User: The target is L-rhamnose-binding lectin ELEL-1-like from Branchiostoma, possibly a single domain of it.

Target sequence: MKTFVVLAFVLAAFFAPSEQLNIVTCEHRTMVLTCGAEEEMVVVAANYGRTSSSPCGGPIQNLRCYAGNSLRIVRNDCNGKSACRVTASNAVFGDPCVGTFKYLEVSYYCRRPL

Starting nanobody, numbered sequentially along the chain: QVQLQESGGGLVQPGGSLRLSCAASGRLSSVYLMSWFRQAPGKEREFVATAAWGNDFTFYADSVQGRFTVSRDNAKNTVYLQMNSLKPEDTAVYYCAIGQNTSDPSAYEYWGQGTQVTVSS

Here is the predicted structure of the unmutated complex.
Amino acid sequence: MKTFVVLAFVLAAFFAPSEQLNIVTCEHRTMVLTCGAEEEMVVVAANYGRTSSSPCGGPIQNLRCYAGNSLRIVRNDCNGKSACRVTASNAVFGDPCVGTFKYLEVSYYCRRPL
Amino acid sequence: QVQLQESGGGLVQPGGSLRLSCAASGRLSSVYLMSWFRQAPGKEREFVATAAWGNDFTFYADSVQGRFTVSRDNAKNTVYLQMNSLKPEDTAVYYCAIGQNTSDPSAYEYWGQGTQVTVSS
Repeated sequence: MKTFVVLAFVLAAFFAPSEQLNIVTCEHRTMVLTCGAEEEMVVVAANYGRTSSSPCGGPIQNLRCYAGNSLRIVRNDCNGKSACRVTASNAVFGDPCVGTFKYLEVSYYCRRPL
Repeated sequence: QVQLQESGGGLVQPGGSLRLSCAASGRLSSVYLMSWFRQAPGKEREFVATAAWGNDFTFYADSVQGRFTVSRDNAKNTVYLQMNSLKPEDTAVYYCAIGQNTSDPSAYEYWGQGTQVTVSS
């Protein structure tokens, strides 16, 4: 019983689920994503545009602003790495909504490679 | 809580060098960035350089690329900014900051008090 309880605590600590991270970076700035050196990132969601009035301020004329290539671009730059950078800009993603100040929002987690 | 203390600022002639230090107290996560920002009078605070705490990643603003080098000493909980070939345009208060996964100053939770760097004849 005591040995089982100790092993269960140790195993749970080693295999705790990775926390999902959500990072927002304003237009014209560079997003930096990191994991520990022996981990790799897995990007699960990304959007360059605007879907809320609260991030980053600036002019807002559109709250349904999506760059459809966002997840692909961020995955290509970042998946499998322990660190990457992505510039939140129209040059990288295209301009999905002219006149609205945009932001890049990315969700990812870190895992040890298999 | 994390507390940050910068040091190493001062007065230097154009073309000179300075080395800034930022000592952190407290536990630092492997997903943290330790970054340098600067603010000149009448200007917005701007990004200078970053070092990831958990790996060897570094990133620099275009204006300092090739002249400044960021490094870290995990045993001392310290990040350094080596500033070479200093120009009058580098005159500013330099701040150390810790945040998660961005170069945006609004994403940084912990800030030092700043150290003045002055580059003039």

All structures and binding effects discussed here are computed, not measured.

What does N101G do in the binder's CDR3?

Expert: The predicted effect is positive. N101 packs against target I23 and L33 and hydrogen-bonds to T34 and Y108. Glycine gives these up, keeping only the backbone-to-backbone hydrogen bond with target V32. Its flexibility may let the loop lie more comfortably along that strand, outweighing the lost contacts. N101G is carried forward.

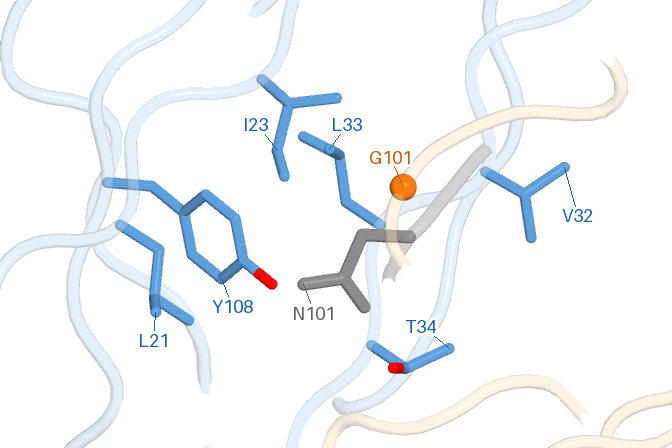
N101G beside target I23, V32, L33, T34 and Y108, with the old side chain gray, the new one orange and target residues blue. Dashes in these pictures mark polar contacts in a single prediction; the text goes by what most predictions agree on, which may be fewer bonds.

User: What about S30T in CDR1?

Expert: It ranks about the same, so S30 stays. The serine only grazes target T34, C35, G36 and E39, and threonine grazes the same stretch apart from E39. The added methyl seems to find little to rest against.

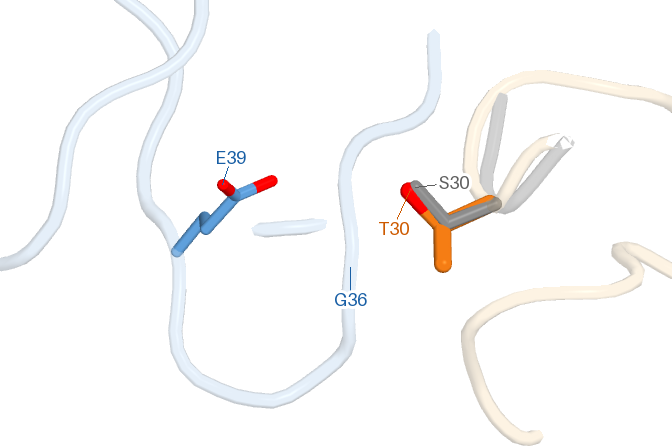
S30T with target G36 and E39.

User: How does T102E in CDR3 fare?

Expert: This variant is a poorer predicted binder and is set aside. T102 hydrogen-bonds to target T25 and the backbone of target T30, whereas glutamate only brushes T30 and V32. Binder F59 also loses its packing on T30. The long, charged side chain probably cannot place an oxygen where threonine holds its hydroxyl.

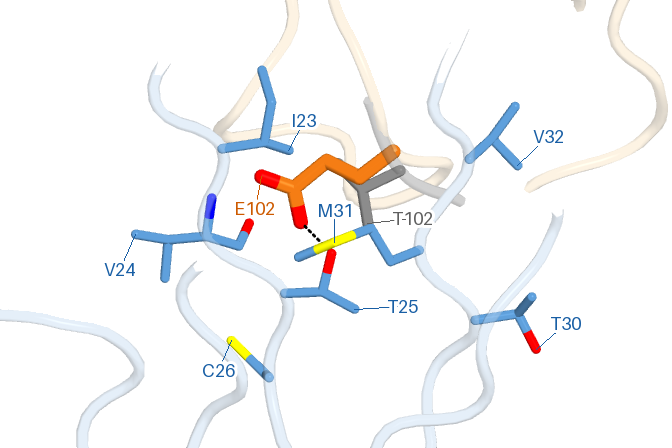
T102E near target T25, T30 and V32.

User: And N55F in CDR2?

Expert: It ranks far lower. N55 hydrogen-bonds to the backbone of target C35 and S82 and packs against A37. With phenylalanine there is no reliable predicted pose, so its contacts cannot be described. A bulky ring that offers no such hydrogen bonds is plausibly a poor match for these target loops.

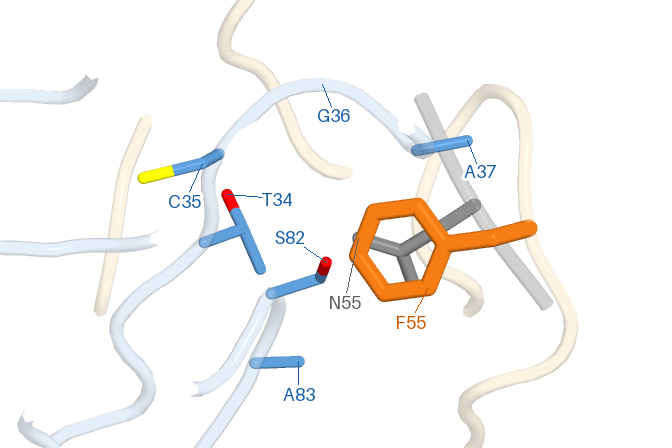
N55F with target C35, A37 and S82.

User: What happens with V31T in CDR1?

Expert: The variant is a better predicted binder, and T31 joins G101 in the best design so far. Both valine and threonine pack against target L21 and make a backbone hydrogen bond to T34, so the contacts do not explain the gain. Threonine keeps the branched shape, and its hydroxyl may suit partly exposed surroundings.

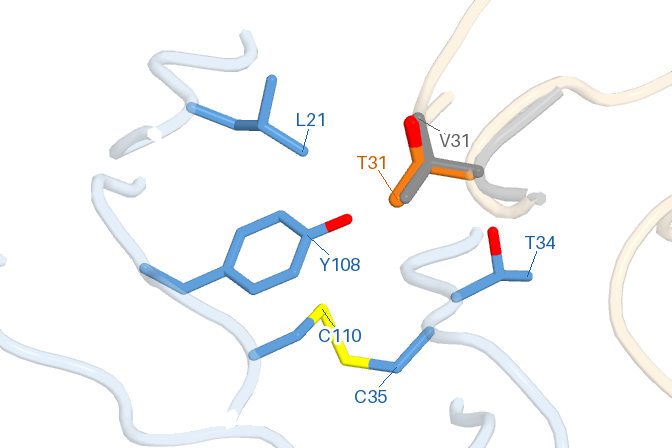
V31T near target L21 and T34.

User: What is the effect of F57N in CDR2?

Expert: The predicted effect is strongly negative. F57 lies against target V32, A83 and R85. Asparagine keeps the A83 contact and adds a hydrogen bond to S82, but no longer packs on V32 or R85, and binder T31 loses its backbone bond to target T34. A new polar contact apparently cannot replace the ring's broad nonpolar coverage.

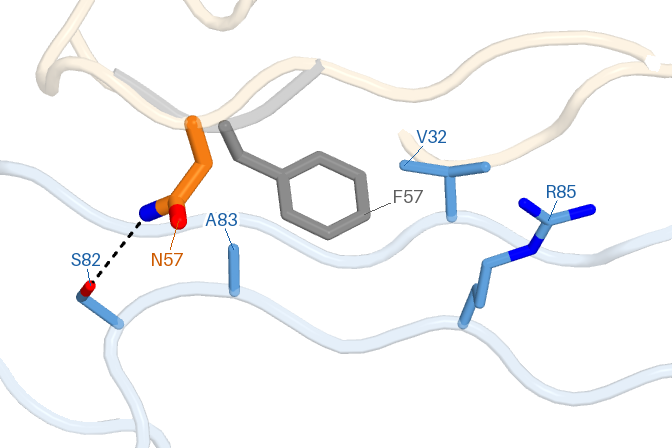
F57N with target V32, S82, A83 and R85.

User: How about S30A in CDR1?

Expert: The predicted effect is neutral, and the serine is kept. Alanine makes only glancing contact with target T34, C35 and G36, much as serine does. Since neither removing the hydroxyl nor adding a methyl matters, this position seems peripheral.

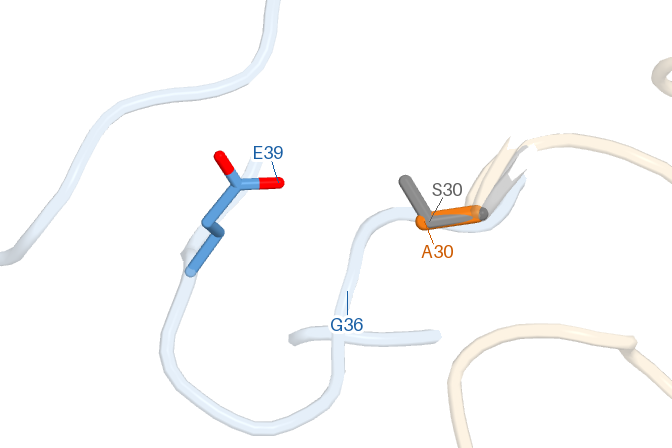
S30A beside target G36 and E39.

User: What does L33G do in CDR1?

Expert: It makes a much poorer predicted binder. The binder's L33 packs against target V32, while glycine has no lasting contact with the target. Binder T31 picks up packing on target T34, and binder Q100 on target I23, without making up the loss. The leucine probably fills a hydrophobic space and may also support the neighboring loops.

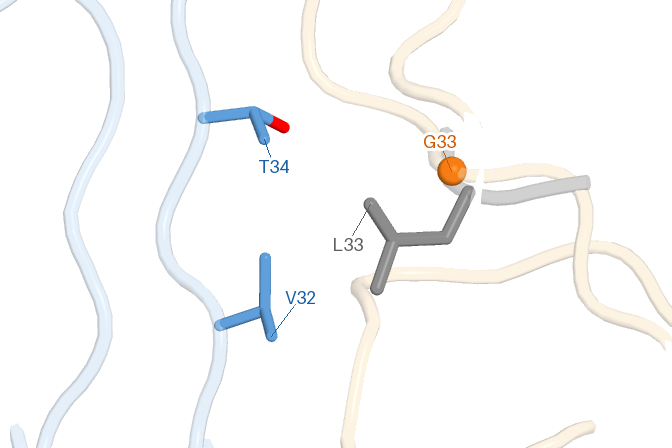
Binder L33G with target V32 and T34.

User: And A52H in CDR2?

Expert: This one ranks far below the best design so far. A52 rests its methyl against target T34, and the histidine variant cannot be placed on the target with confidence. The likely reason is that a closely packed site has no room for an imidazole ring.

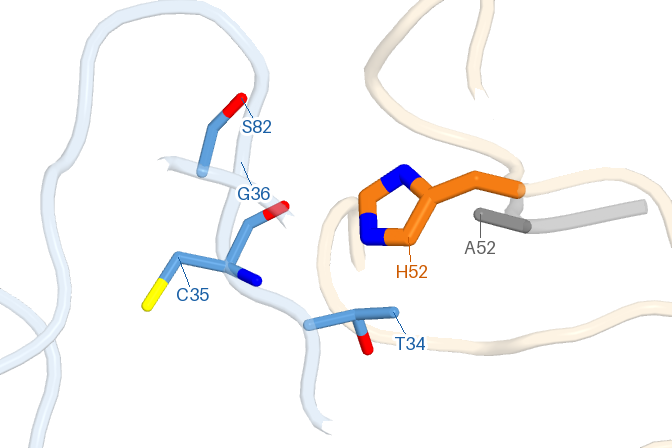
A52H near target T34, C35, G36 and S82.

User: How does G101A in CDR3 compare?

Expert: The predicted effect is negative, and large. Glycine's backbone bond with target V32 disappears, and alanine only skims I23 and V32. Binder T102 also loses its bond to target T25, and binder S103 its backbone pairing with target T30, although binder L33 gains packing on T34. Even a methyl seems enough to shift CDR3 off its alignment with the strand.

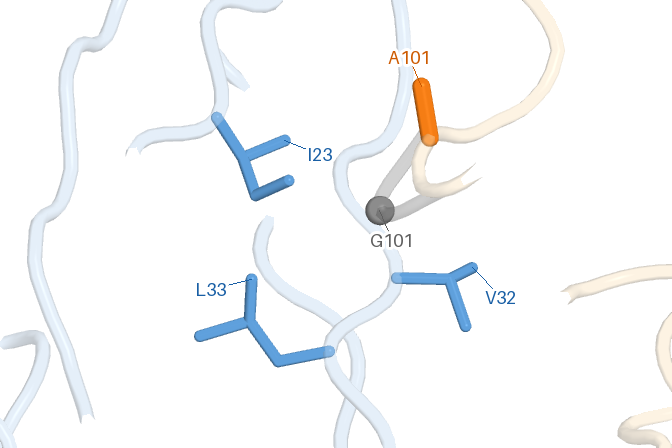
G101A with target I23, V32 and L33.

User: What about T102V in CDR3?

Expert: It is a far poorer predicted binder. T102 packs against target T25 and hydrogen-bonds to it and to the backbone of target T30; valine only grazes T30 and V32. Binder S103 loses its backbone pairing with T30, and binder D104 its packing on target R29. Valine has nearly threonine's shape, which points to the hydroxyl as the loop's anchor.

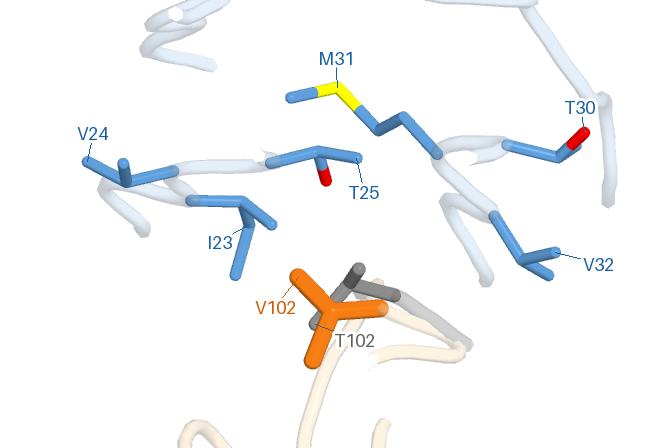
T102V beside target T25, T30 and V32.

User: What does F57W change in CDR2?

Expert: The variant ranks lower, so F57 stays. Tryptophan covers the same target residues, V32, A83 and R85. Elsewhere, binder L33 gains packing on target T34 while binder T102 loses packing on target T25. The larger ring may nudge the binder out of its fit, though keeping an aromatic costs less than asparagine does.

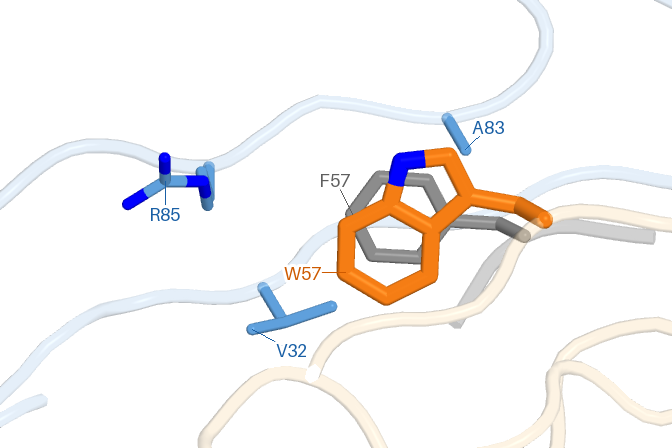
F57W with target V32, A83 and R85.

User: And N55Y in CDR2?

Expert: The predicted effect is strongly negative. As with phenylalanine, no dependable pose emerges to compare with N55's bonds to the backbone of target C35 and S82. Tyrosine can hydrogen-bond, but its hydroxyl sits at the far end of a ring, so this site probably needs compactness as well as polarity.

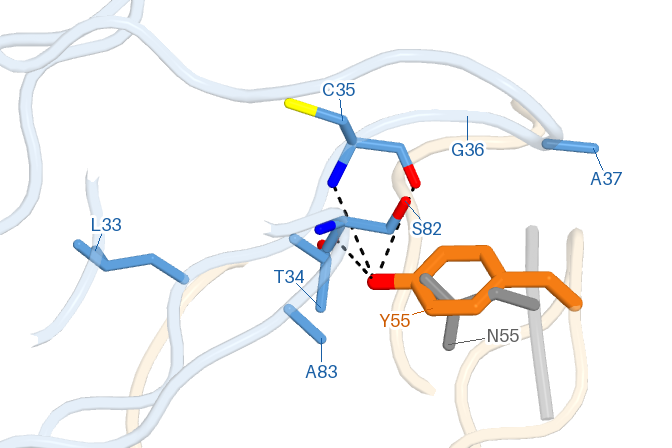
N55Y near target C35, A37 and S82.

User: How does T31H in CDR1 fare?

Expert: It is a poorer predicted binder. Histidine retains threonine's packing on target L21 and the backbone bond to T34, but binder A52 no longer packs against T34. The bigger side chain may hold the binder slightly away from that strand.

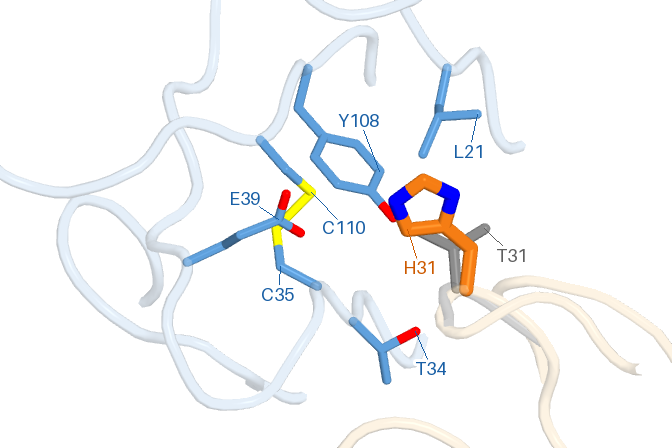
T31H with target L21 and T34.

User: What happens with G101V in CDR3?

Expert: It ranks lower, and glycine stays. Valine packs against target T25 but loses the backbone bond with V32. Binder T102 trades its bond and packing with T25 for packing on V32, binder Q100 reaches target I23, and binder A52 leaves target T34. The loop appears to resettle, which may be why valine costs less than alanine. Size alone does not order the results here, so glycine's backbone freedom is a plausible explanation.

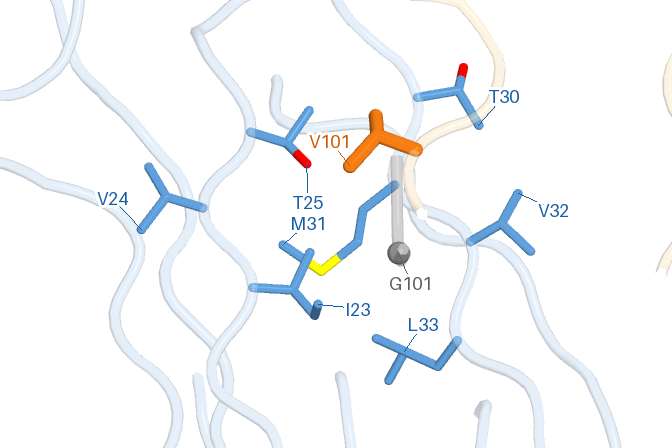
G101V near target I23, T25 and V32.

User: What about T31N in CDR1?

Expert: The predicted effect is negative. Asparagine packs on target L21 and keeps the backbone bond to T34, just as threonine does, so the contacts leave the drop unexplained. Threonine's lead over valine, histidine and asparagine suggests that being small, branched and polar together is what helps.

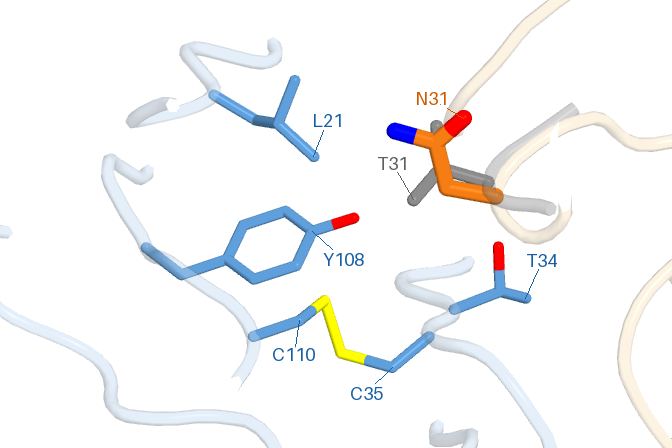
T31N beside target L21 and T34.

User: What does S103V do in CDR3?

Expert: This variant ranks higher and becomes the best design so far, adding V103 to T31 and G101. Valine gives up serine's side-chain hydrogen bond to the backbone of target T30, but keeps the backbone pairing and now packs against T30 and V32. Binder T102 loses its packing on target T25. The new nonpolar contact, and valine's preference for an extended backbone, probably outweigh these losses.

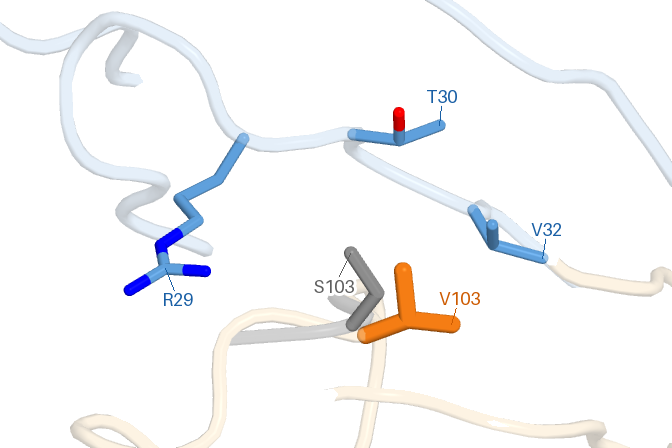
S103V with target R29, T30 and V32.

User: How does T102V fare with V103 beside it?

Expert: Again it is a much poorer predicted binder. The hydrogen bonds to target T25 and the backbone of target T30 give way to faint contact with T30 and V32. Binder V103 loses its backbone pairing with T30 and its packing on V32, and binder D104 its bond to the backbone of target C26. The threonine hydroxyl appears to position the following residues in this setting too.

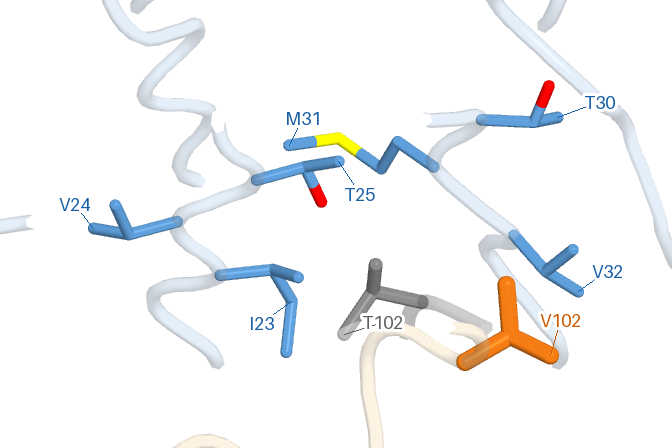
T102V near target T25, T30 and V32.

User: Which design is best overall?

Expert: V31T+N101G+S103V, which ranks far higher than the starting nanobody and has a confidently predicted interface.

Final sequence: QVQLQESGGGLVQPGGSLRLSCAASGRLSSTYLMSWFRQAPGKEREFVATAAWGNDFTFYADSVQGRFTVSRDNAKNTVYLQMNSLKPEDTAVYYCAIGQGTVDPSAYEYWGQGTQVTVSS

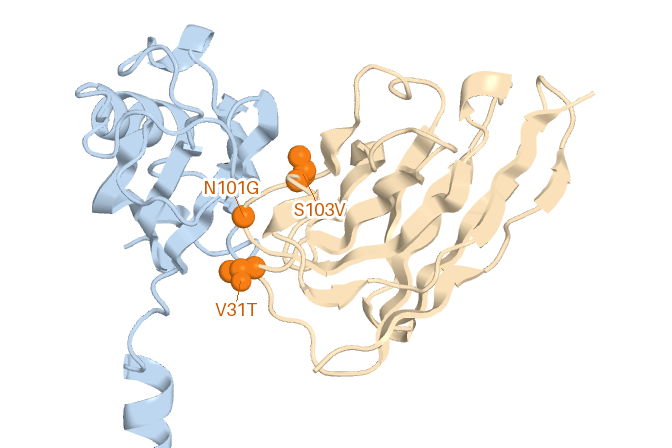
The whole final complex, with the target pale blue, the binder pale orange and side chains that differ from the start as orange spheres.

User: What does this target want from a binder?

Expert: The predictions favor a CDR3 that pairs its backbone with the target strand at T30 and V32. That calls for glycine at binder position 101, threonine's hydroxyl at 102 to reach target T25 and the T30 backbone, and a branched nonpolar side chain such as valine at 103.

They also favor hydrophobic cover of target V32 by binder L33 and F57, with the phenylalanine extending over A83 and R85. Toward target T34 and the nearby loops, compact residues suit: threonine at binder position 31, alanine at 52, and asparagine at 55 to bond with the backbone of target C35 and S82. Binder position 30 accepts serine, threonine or alanine. Binder G54, F59, D104 and P105 also make contact, but no variant tests them.

The changes to avoid, by these predictions, are rings at binder positions 31, 52 and 55, a side chain at 101, loss of the hydroxyl at 102, stripping the leucine from 33, and exchanging F57 for a small polar residue or a larger ring.